# Swaps in a nanobody against a Variovorax response regulator

The target is a response regulator, or one domain of it, from an unclassified Variovorax.

Target sequence: MNRATFVVEDIQVIRDELMPSMVELANARLVGFADNEADAVDWFHDHANVWDDAVIDLFYPHGTGLGVLAALVGRSFDQRAIVLTNYCTESMRARCSALGADAIFDKSTQLDGFFAYLRRTVR

Starting nanobody, numbered sequentially: EVQLVESGGGLVQAGGSLRLFCAASGFTSSRPNAAWLRQAPGKRREWVALITSGGETYYADSVKDRFTISRDNAKNTVSLQMNSLKPEDTAIYFCARVRDGERPLWGQGTQVTVSS

In silico complex, binder last:
């Protein structure tokens, strides 16, 4: 089952590596991306029914990804908010959890786990 | 079913203060992660403050140094002290509380209106 996936990532080089890998390794169906919080929040507001997974980088310390998570509170139970970031400290995990993230993965050490999670169906 | 009830909202003049409370029934954890969010008319929901199970606090830039989140484990409540209120703080304020690995529970919200 190809899950409709939207990516929030500000760095083009990372998008260019990550997004094809998500298609190849996790069978994701990419529906778009945003490179900043405001555009991401607007997209989710305007497209509530057309996505299954949100993959969100965080921009510490200004909290750009945290604002996206806050906007996704109240989403459908079938919609996942997945954080993928280089700032995967215990504190950041707690902050993301408080804002309703379904999972958080470290970009540098947990990519295999991220792709495995992304392939799973929602249960 | 666990429910969260926010309270303490009201009408206040700019420069004033309010304290919001978030009470939960049915929660067995004494120290869940918690957050306050708000939504102004015609605006997107935004996060305001959060407190981790370990007691660390974080604030959005727009409220830093004016708002304080705290937790009372004996009363199973989370509160938000709001000082130096501005008209732009006018919003419905929602409490979210979460156990690890679960989605947050949140309530119907409490209205805060700050007049100039």
């Amino acid at each position: 089952m190809n899950r409709a996936t939207f990516v929030v990532e500000d760095i083009q080089v990372i998008r260019d590596e990550l997004m094809p890998s998500m298609v190849e390794l996790a069978n994701a169906r990419l529906v778009g991306f945003a490179d900043n919080e405001a555009d991401a929040v607007d997209w989710f507001h305007d497209h509530a029914n057309v996505w299954d997974d949100a993959v969100i980088d965080l921009f510490y310390p200004h909290g750009t990804g945290l604002g996206v998570l806050a906007a996704l509170v109240g989403r459908s139970f079938d919609q996942r908010a997945i954080v993928l970031t280089n700032y995967c400290t215990e504190s950041m995990r707690a902050r993301c959890s408080a804002l309703g993230a379904d999972a958080i993965f470290d970009k540098s050490t947990q990519l295999d786990g991220f792709f495995a999670y992304l392939r799973r169906t929602v249960r | 079913e666990v429910q969260l009830v926010e309270s303490g909202g009201g009408l206040v003049q700019a420069g004033g203060s309010l304290r919001l409370f978030c009470a939960a029934s049915g929660f067995t954890s004494s120290r869940p992660n918690a957050a306050w969010l708000r939504q102004a008319p015609g605006k997107r929901r935004e996060w305001v403050a959060l407190i981790t199970s370990g007691g660390e606090t974080y604030y959005a830039d727009s409220v830093k140094d004016r708002f304080t989140i705290s937790r009372d484990n004996a009363k199973n409540t989370v509160s938000l002290q709001m000082n130096s209120l501005k008209p732009e703080d006018t919003a419905i304020y929602f409490c979210a509380r979460v156990r690890d690995g679960e989605r947050p529970l949140w309530g119907q919200g409490t209205q805060v209106t700050v007049s100039s």

All structures and binding effects here are computed rather than measured, and may be mistaken.

## R103K

In the starting design, the first baseline, CDR3 residue R103 forms a salt bridge with target D102 and hydrogen-bonds to the target backbone at S76, F77 and Q79. It also lies against target F77 and the like-charged R75. Does R103K retain, exceed or fall short of the baseline's predicted binding?

Result: It exceeds it and becomes the baseline. K103 loses the S76 bond, keeps the other contacts and now packs against target D102. Binder P104 gains target V73, while binder L37 leaves target A70. The shorter cation may fit better beside the target's aspartate.

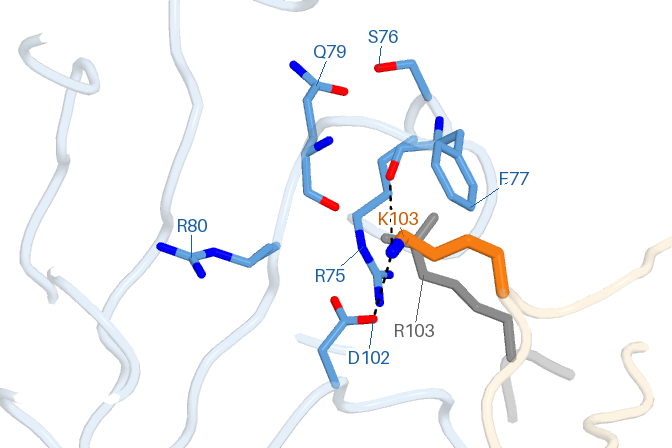
R103K, old side chain gray and new orange, with target R75, S76, F77, Q79 and D102 in blue. The close-ups each come from a single predicted structure, whose polar contacts are dashed; the description keeps to bonds found in a majority of the models.

## R31N, N33P, E102Y, K103R

Binder R31 and E102 have no steady target contact, N33 rests on target S97 and A98, and binder K103 pairs with target D102. True or false: this variant would outperform the baseline.

Result: False, it is predicted to underperform badly, with no reliable binding pose. Arginine at 103 held a pose before, so suspicion falls on the other swaps, perhaps proline constraining CDR1.

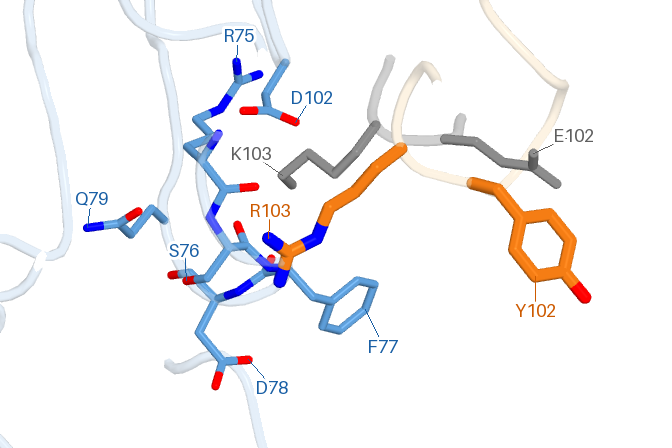
K103R and E102Y overlaid on the baseline pose, near target R75, F77 and D102.

## L50P, T52S, A96S, V98I

In CDR2, L50 touches target R95, A98 and L99, and T52 touches target A94. In CDR3, A96 grazes target V73 and V98 meets target G100. How do these swaps rate for binding?

Result: Very harmful, most likely, as no convincing complex is predicted. Proline may distort the strand carrying binder position 50, though its effect is not isolated.

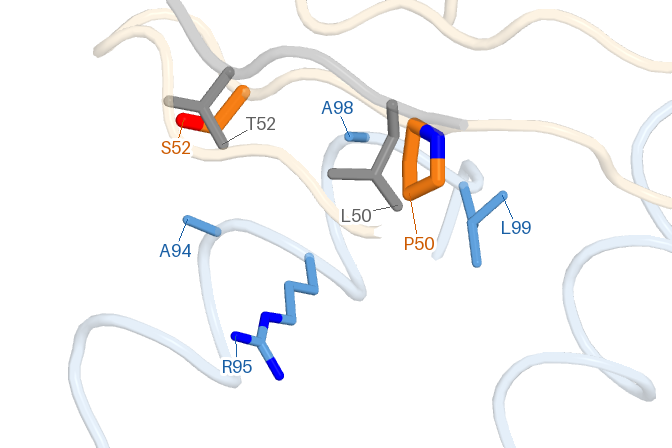
L50P and T52S with target A94, R95, A98 and L99.

## A34H, L50I, K103S, P104Y

Binder A34 grazes target A98, and binder L50 lies on the same helix. In CDR3, K103 pairs with target D102 and P104 touches target V73 and G100. Does this variant retain, exceed or fall short of baseline binding?

Result: It is predicted to fall far short, and its placement is uncertain. Serine cannot keep the salt bridge, and the two larger rings may add crowding.

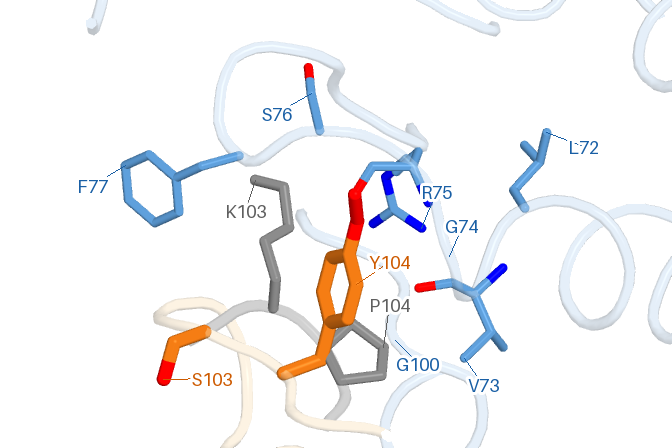
K103S and P104Y with target V73, R75, F77 and G100.

## P32T, L50I, Y58F, V98T

Binder P32 has no steady contact, while L50 touches target R95, A98 and L99. Binder Y58 hydrogen-bonds to target S91 and leans on R95, and binder V98 meets target G100. True or false: this variant would outperform the baseline.

Result: True, it is predicted to outperform it, and all four swaps carry forward. Binder T98 packs against target S97 and hydrogen-bonds to its backbone. I50 keeps leucine's partners, F58 keeps only target R95, and T32 still has no steady partner. Binder N33 gains a bond to target S97, and binder L37 regains target A70. Threonine 98 adds a hydroxyl to a valine-like shape, which may help, but the credit belongs to the set.

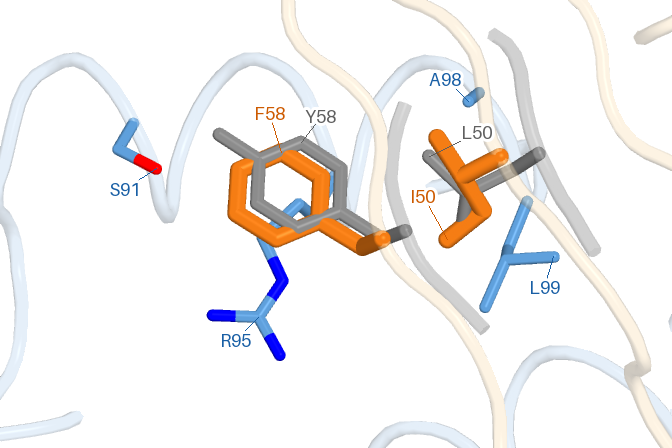
L50I and Y58F with target S91, R95, A98 and L99.

## T52F

T52 in CDR2 sits against A94 on a target helix. How does T52F rate for binding?

Result: Very harmful, most likely, with no dependable pose predicted. A phenyl ring probably needs more room than this close approach to the helix allows.

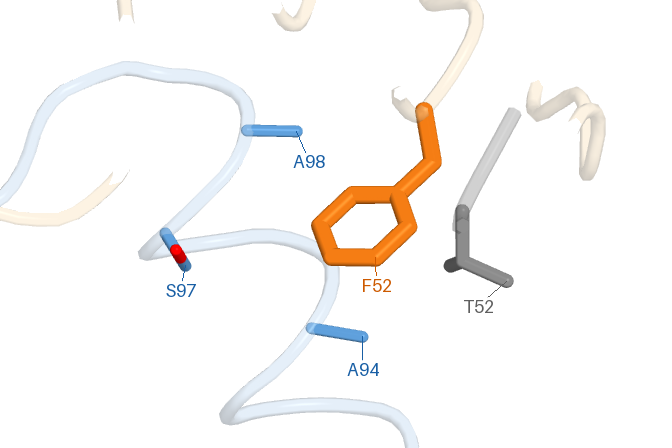
T52F with target A94, S97 and A98.

## F58H

F58 in CDR2 lies against target R95. Does F58H retain, exceed or fall short of baseline binding?

Result: It is predicted to retain it, roughly, and the baseline keeps F58. H58 makes the same contact, suggesting that a more polar ring can also lie along the arginine.

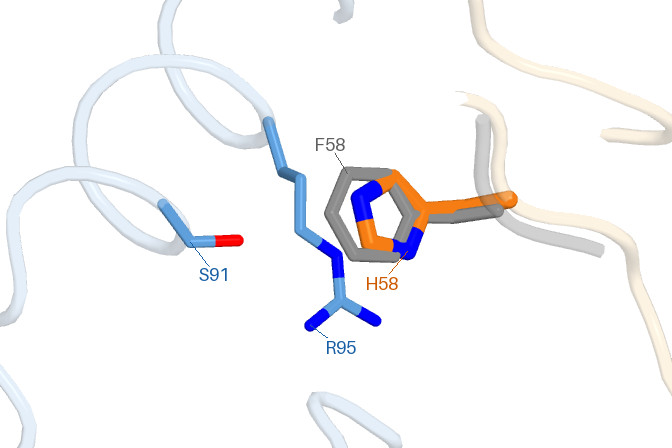
F58H with target S91 and R95.

## A34L

A34 in CDR1 only brushes target A98. True or false: A34L would outperform the baseline.

Result: False, it is predicted to underperform by a wide margin. L34 has no steady target contact, and binder R45 loses its hydrogen bond to the backbone of target V73. This side chain may point into the nanobody, where extra bulk could shift the binding face.

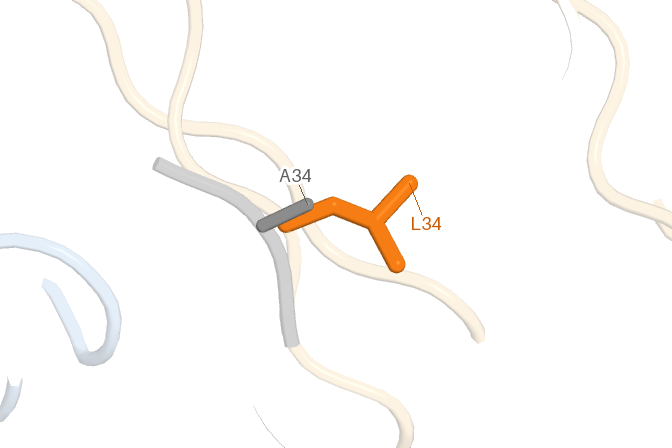
A34L, with no target residue near enough to be drawn.

## N33V, E56Q, G101I, P104K

Binder N33 hydrogen-bonds to target S97 and touches A98, while binder E56 grazes target S91. In CDR3, G101 has no steady contact and P104 meets target V73 and G100. How do these swaps rate for binding?

Result: Very harmful, most likely, as the prediction settles on no clear pose. Valine's side chain cannot replace asparagine's hydrogen bond, one possible cause among several.

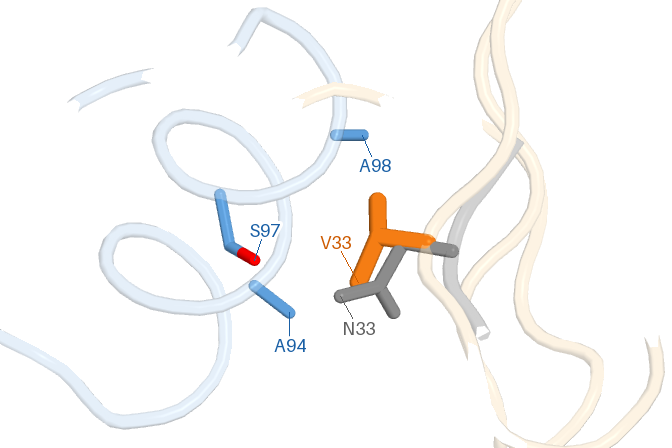
N33V overlaid on the baseline pose, near target A94, S97 and A98.

## N33D

N33 in CDR1 hydrogen-bonds to target S97 and rests on target A98. Does N33D retain, exceed or fall short of baseline binding?

Result: It is predicted to fall short. D33 keeps both contacts, but binder T98 loses its backbone bond to target S97, and binder L37 and R44 stop packing against target A70 and H45, respectively. Since the shape hardly changes, the negative charge is the likely problem, perhaps because binder D100 already sits by the same serine.

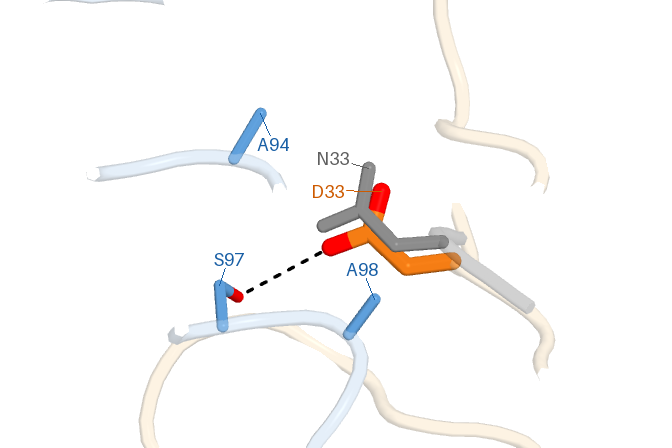
N33D with target A94, S97 and A98.

## N33L, I50Y, R99Y, K103V

Binder N33 bonds to target S97, and binder I50 covers target R95, A98 and L99. In CDR3, R99 has no steady contact and K103 pairs with target D102. True or false: this variant would outperform the baseline.

Result: False, it is expected to do far worse, and no trustworthy pose emerges. Two polar anchors become hydrocarbon, and tyrosine may overfill position 50.

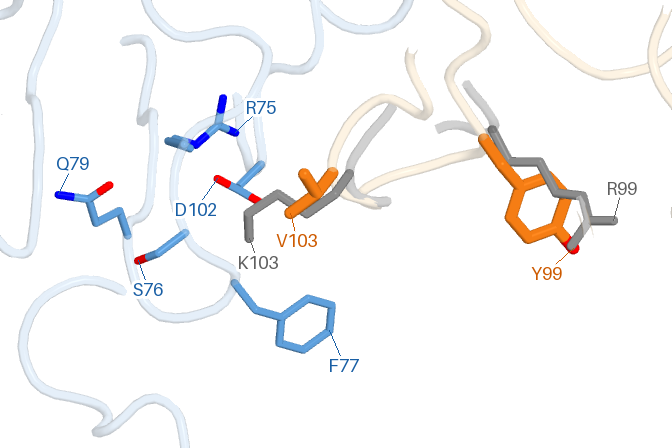
K103V and R99Y overlaid on the baseline pose, near target R75, F77 and D102.

## I50L, F58W, T98D, G101F

Binder I50 and F58 share target R95, binder T98 bonds to the backbone of target S97, and binder G101 has no steady partner. How do these swaps rate for binding?

Result: Very harmful, most likely, and the modelled complex is unreliable. Leucine at 50 held a pose earlier, so the new bulky rings or the aspartate are likelier causes. Unlike threonine, charged aspartate cannot donate a side-chain hydrogen bond to a backbone carbonyl.

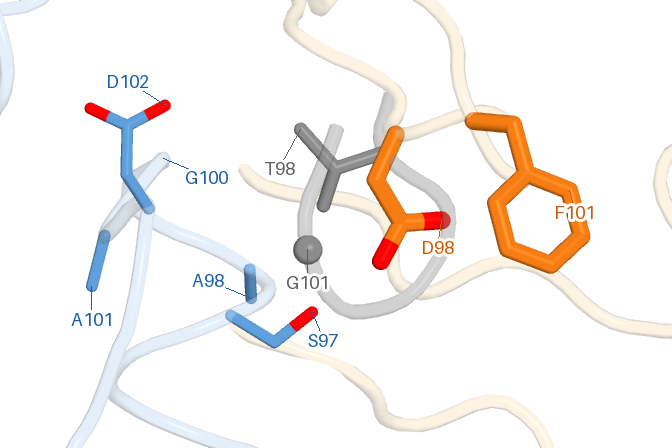
T98D and G101F overlaid on the baseline pose, near target S97, G100 and D102.

## N33L, E56S, R99K, P104A

Binder N33 bonds to target S97, and binder E56 skims target S91. In CDR3, R99 lacks a steady partner and P104 touches target V73 and G100. Does this variant retain, exceed or fall short of baseline binding?

Result: It is predicted to fall far short, without a well-defined pose. Losing the amide at 33 may matter, as may loosening CDR3 by removing its proline.

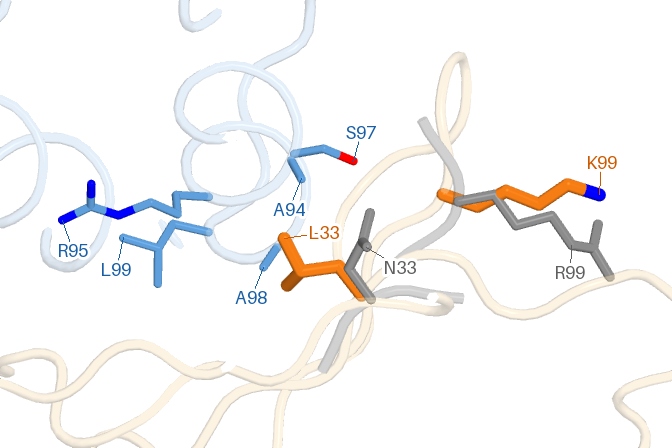
N33L and R99K overlaid on the baseline pose, near target A94, S97 and A98.

## I50W, T98L, D100H, P104T

Binder I50 contacts target R95, A98 and L99. In CDR3, T98 and D100 both hydrogen-bond to target S97, and P104 meets target V73 and G100. True or false: this variant would outperform the baseline.

Result: False, it is predicted to underperform severely and cannot be placed with confidence. Larger side chains probably crowd the target helix and disturb the bonds to its serine.

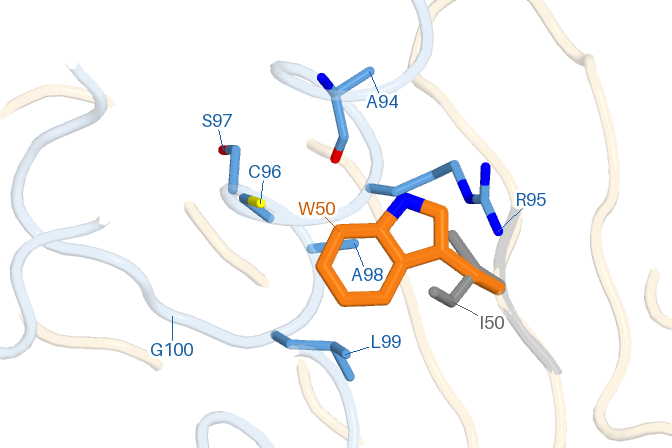
I50W overlaid on the baseline pose, near target R95, A98 and L99.

## P104Q

P104 in CDR3 sits against the target loop residues V73 and G100. How does P104Q rate for predicted binding?

Result: Beneficial, most likely, and it joins the baseline. Q104 keeps both contacts and adds a hydrogen bond to the backbone of target A98. Binder N33 now packs against target A94 and S97, and binder A35 against target A98, while binder K103 stops packing against target R75. Glutamine's amide may satisfy an exposed carbonyl at the end of the helix, which proline cannot do.

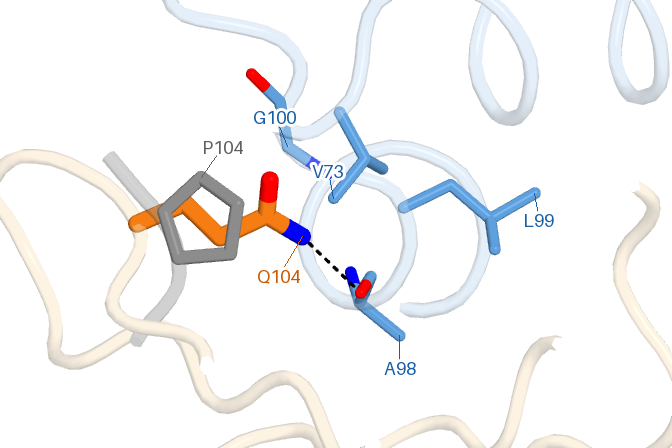
P104Q with target V73, A98, L99 and G100.

## A34V, I50M, T52V, F58Y

These binder residues all face one target helix: A34 grazes its A98, I50 covers its R95, A98 and L99, T52 meets its A94, and F58 its R95. Does this variant retain, exceed or fall short of baseline binding?

Result: It is predicted to fall short. All four keep their contacts, and Y58 adds a hydrogen bond to target S91. However, binder E56 loses its own bond to that serine, and binder N33 leaves target A94. The new bond may merely replace the old one while added bulk worsens the fit, but no single swap can be blamed.

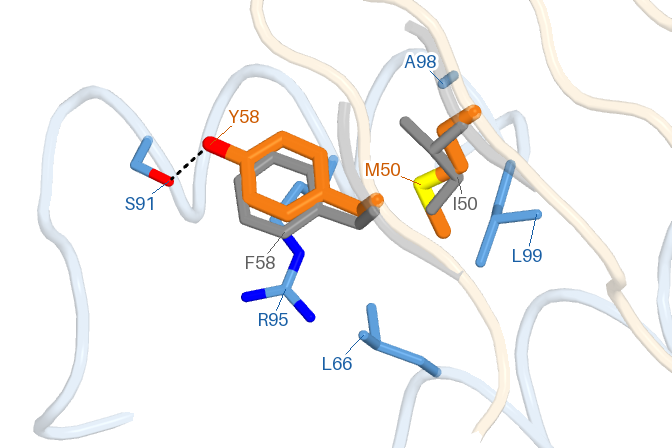
I50M and F58Y with target S91, R95, A98 and L99.

## N33D, F58N, T98L, K103R

Binder N33 and T98 hydrogen-bond to target S97, binder F58 leans on target R95, and binder K103 pairs with target D102. True or false: this variant would outperform the baseline.

Result: False, it is expected to fare much worse, with no credible pose. Aspartate at 33 and arginine at 103 were each less favored in single comparisons, and losing the hydroxyl at 98 may compound the cost.

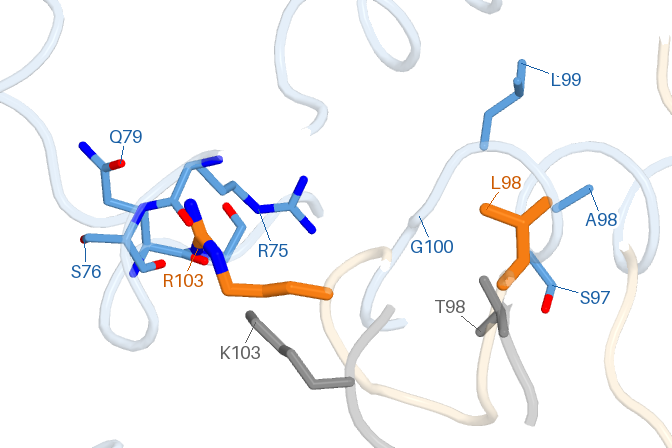
K103R and T98L overlaid on the baseline pose, near target R75, Q79 and S97.

## T98L

T98 in CDR3 nestles against target S97 and bonds to its backbone. How does T98L alone rate for binding?

Result: Very harmful, most likely, since this swap alone leaves the predicted pose unresolved. Valine held a pose here without a hydroxyl, so leucine's size and shape probably matter beyond the lost bond.

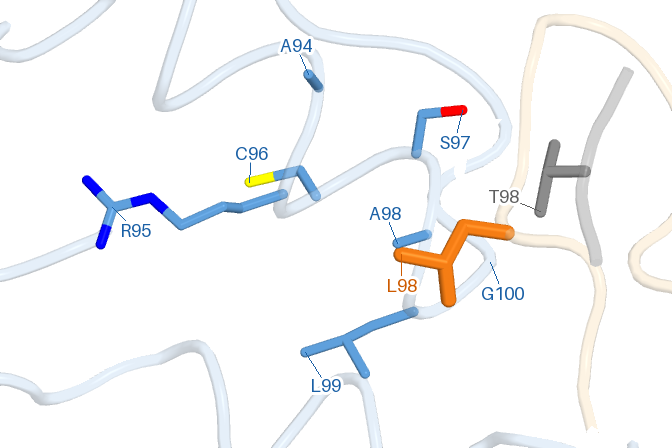
T98L overlaid on the baseline pose, near target S97, A98 and G100.

## F58L

The ring of binder F58 rests on target R95. Does F58L retain, exceed or fall short of baseline binding?

Result: It is predicted to retain about the same binding, and F58 stays. L58 also touches target R95, so this contact appears not to need an aromatic ring.

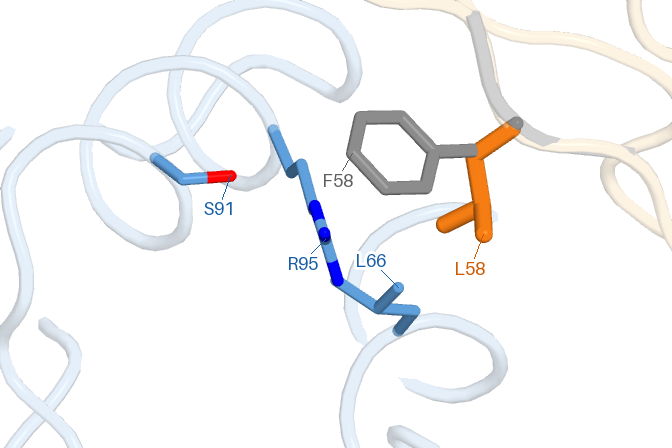
F58L with target L66, S91 and R95.

## What this target wants from a binder

The best design carries P32T, L50I, Y58F, V98T, R103K and P104Q. It is predicted to bind far better than the start, with a confidently modelled interface.

Final sequence: EVQLVESGGGLVQAGGSLRLFCAASGFTSSRTNAAWLRQAPGKRREWVAIITSGGETFYADSVKDRFTISRDNAKNTVSLQMNSLKPEDTAIYFCARTRDGEKQLWGQGTQVTVSS

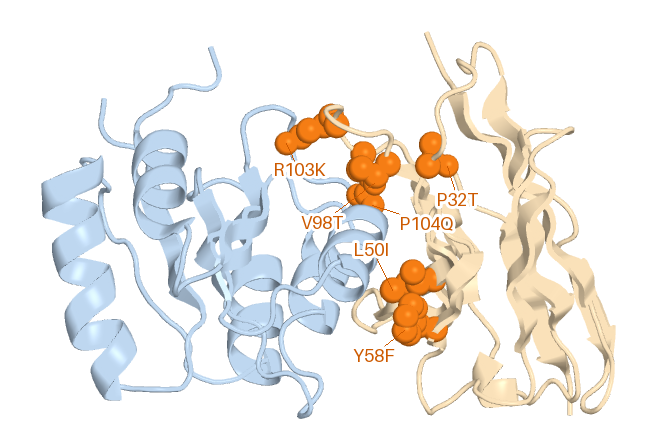
The final complex, target pale blue and binder pale orange, with side chains that differ from the start as orange spheres.

The predictions favor compact side chains along the target helix from S91 to L99, with neutral hydrogen-bonding groups near its end. On the binder, that means asparagine at 33 and threonine at 98 for target S97, and glutamine at 104 for the backbone of target A98. Binder position 50 suits an aliphatic residue such as isoleucine, while 58 accepts phenylalanine, histidine or leucine about equally. At binder 103, lysine is favored over arginine for pairing with target D102.

The framework supplies further contacts, though no swap tests them. Binder L37, W47 and W106 cover a hydrophobic patch including target L66, A70, V73 and L99. Binder R44 pairs with target D42, and binder R45 bonds to the backbone of target V73.

The predictions disfavor added bulk at binder positions 34, 52 and 98, and a negative charge at 33. Most variants with several swaps lose the pose altogether, and the one that improves keeps each side chain close to its previous size.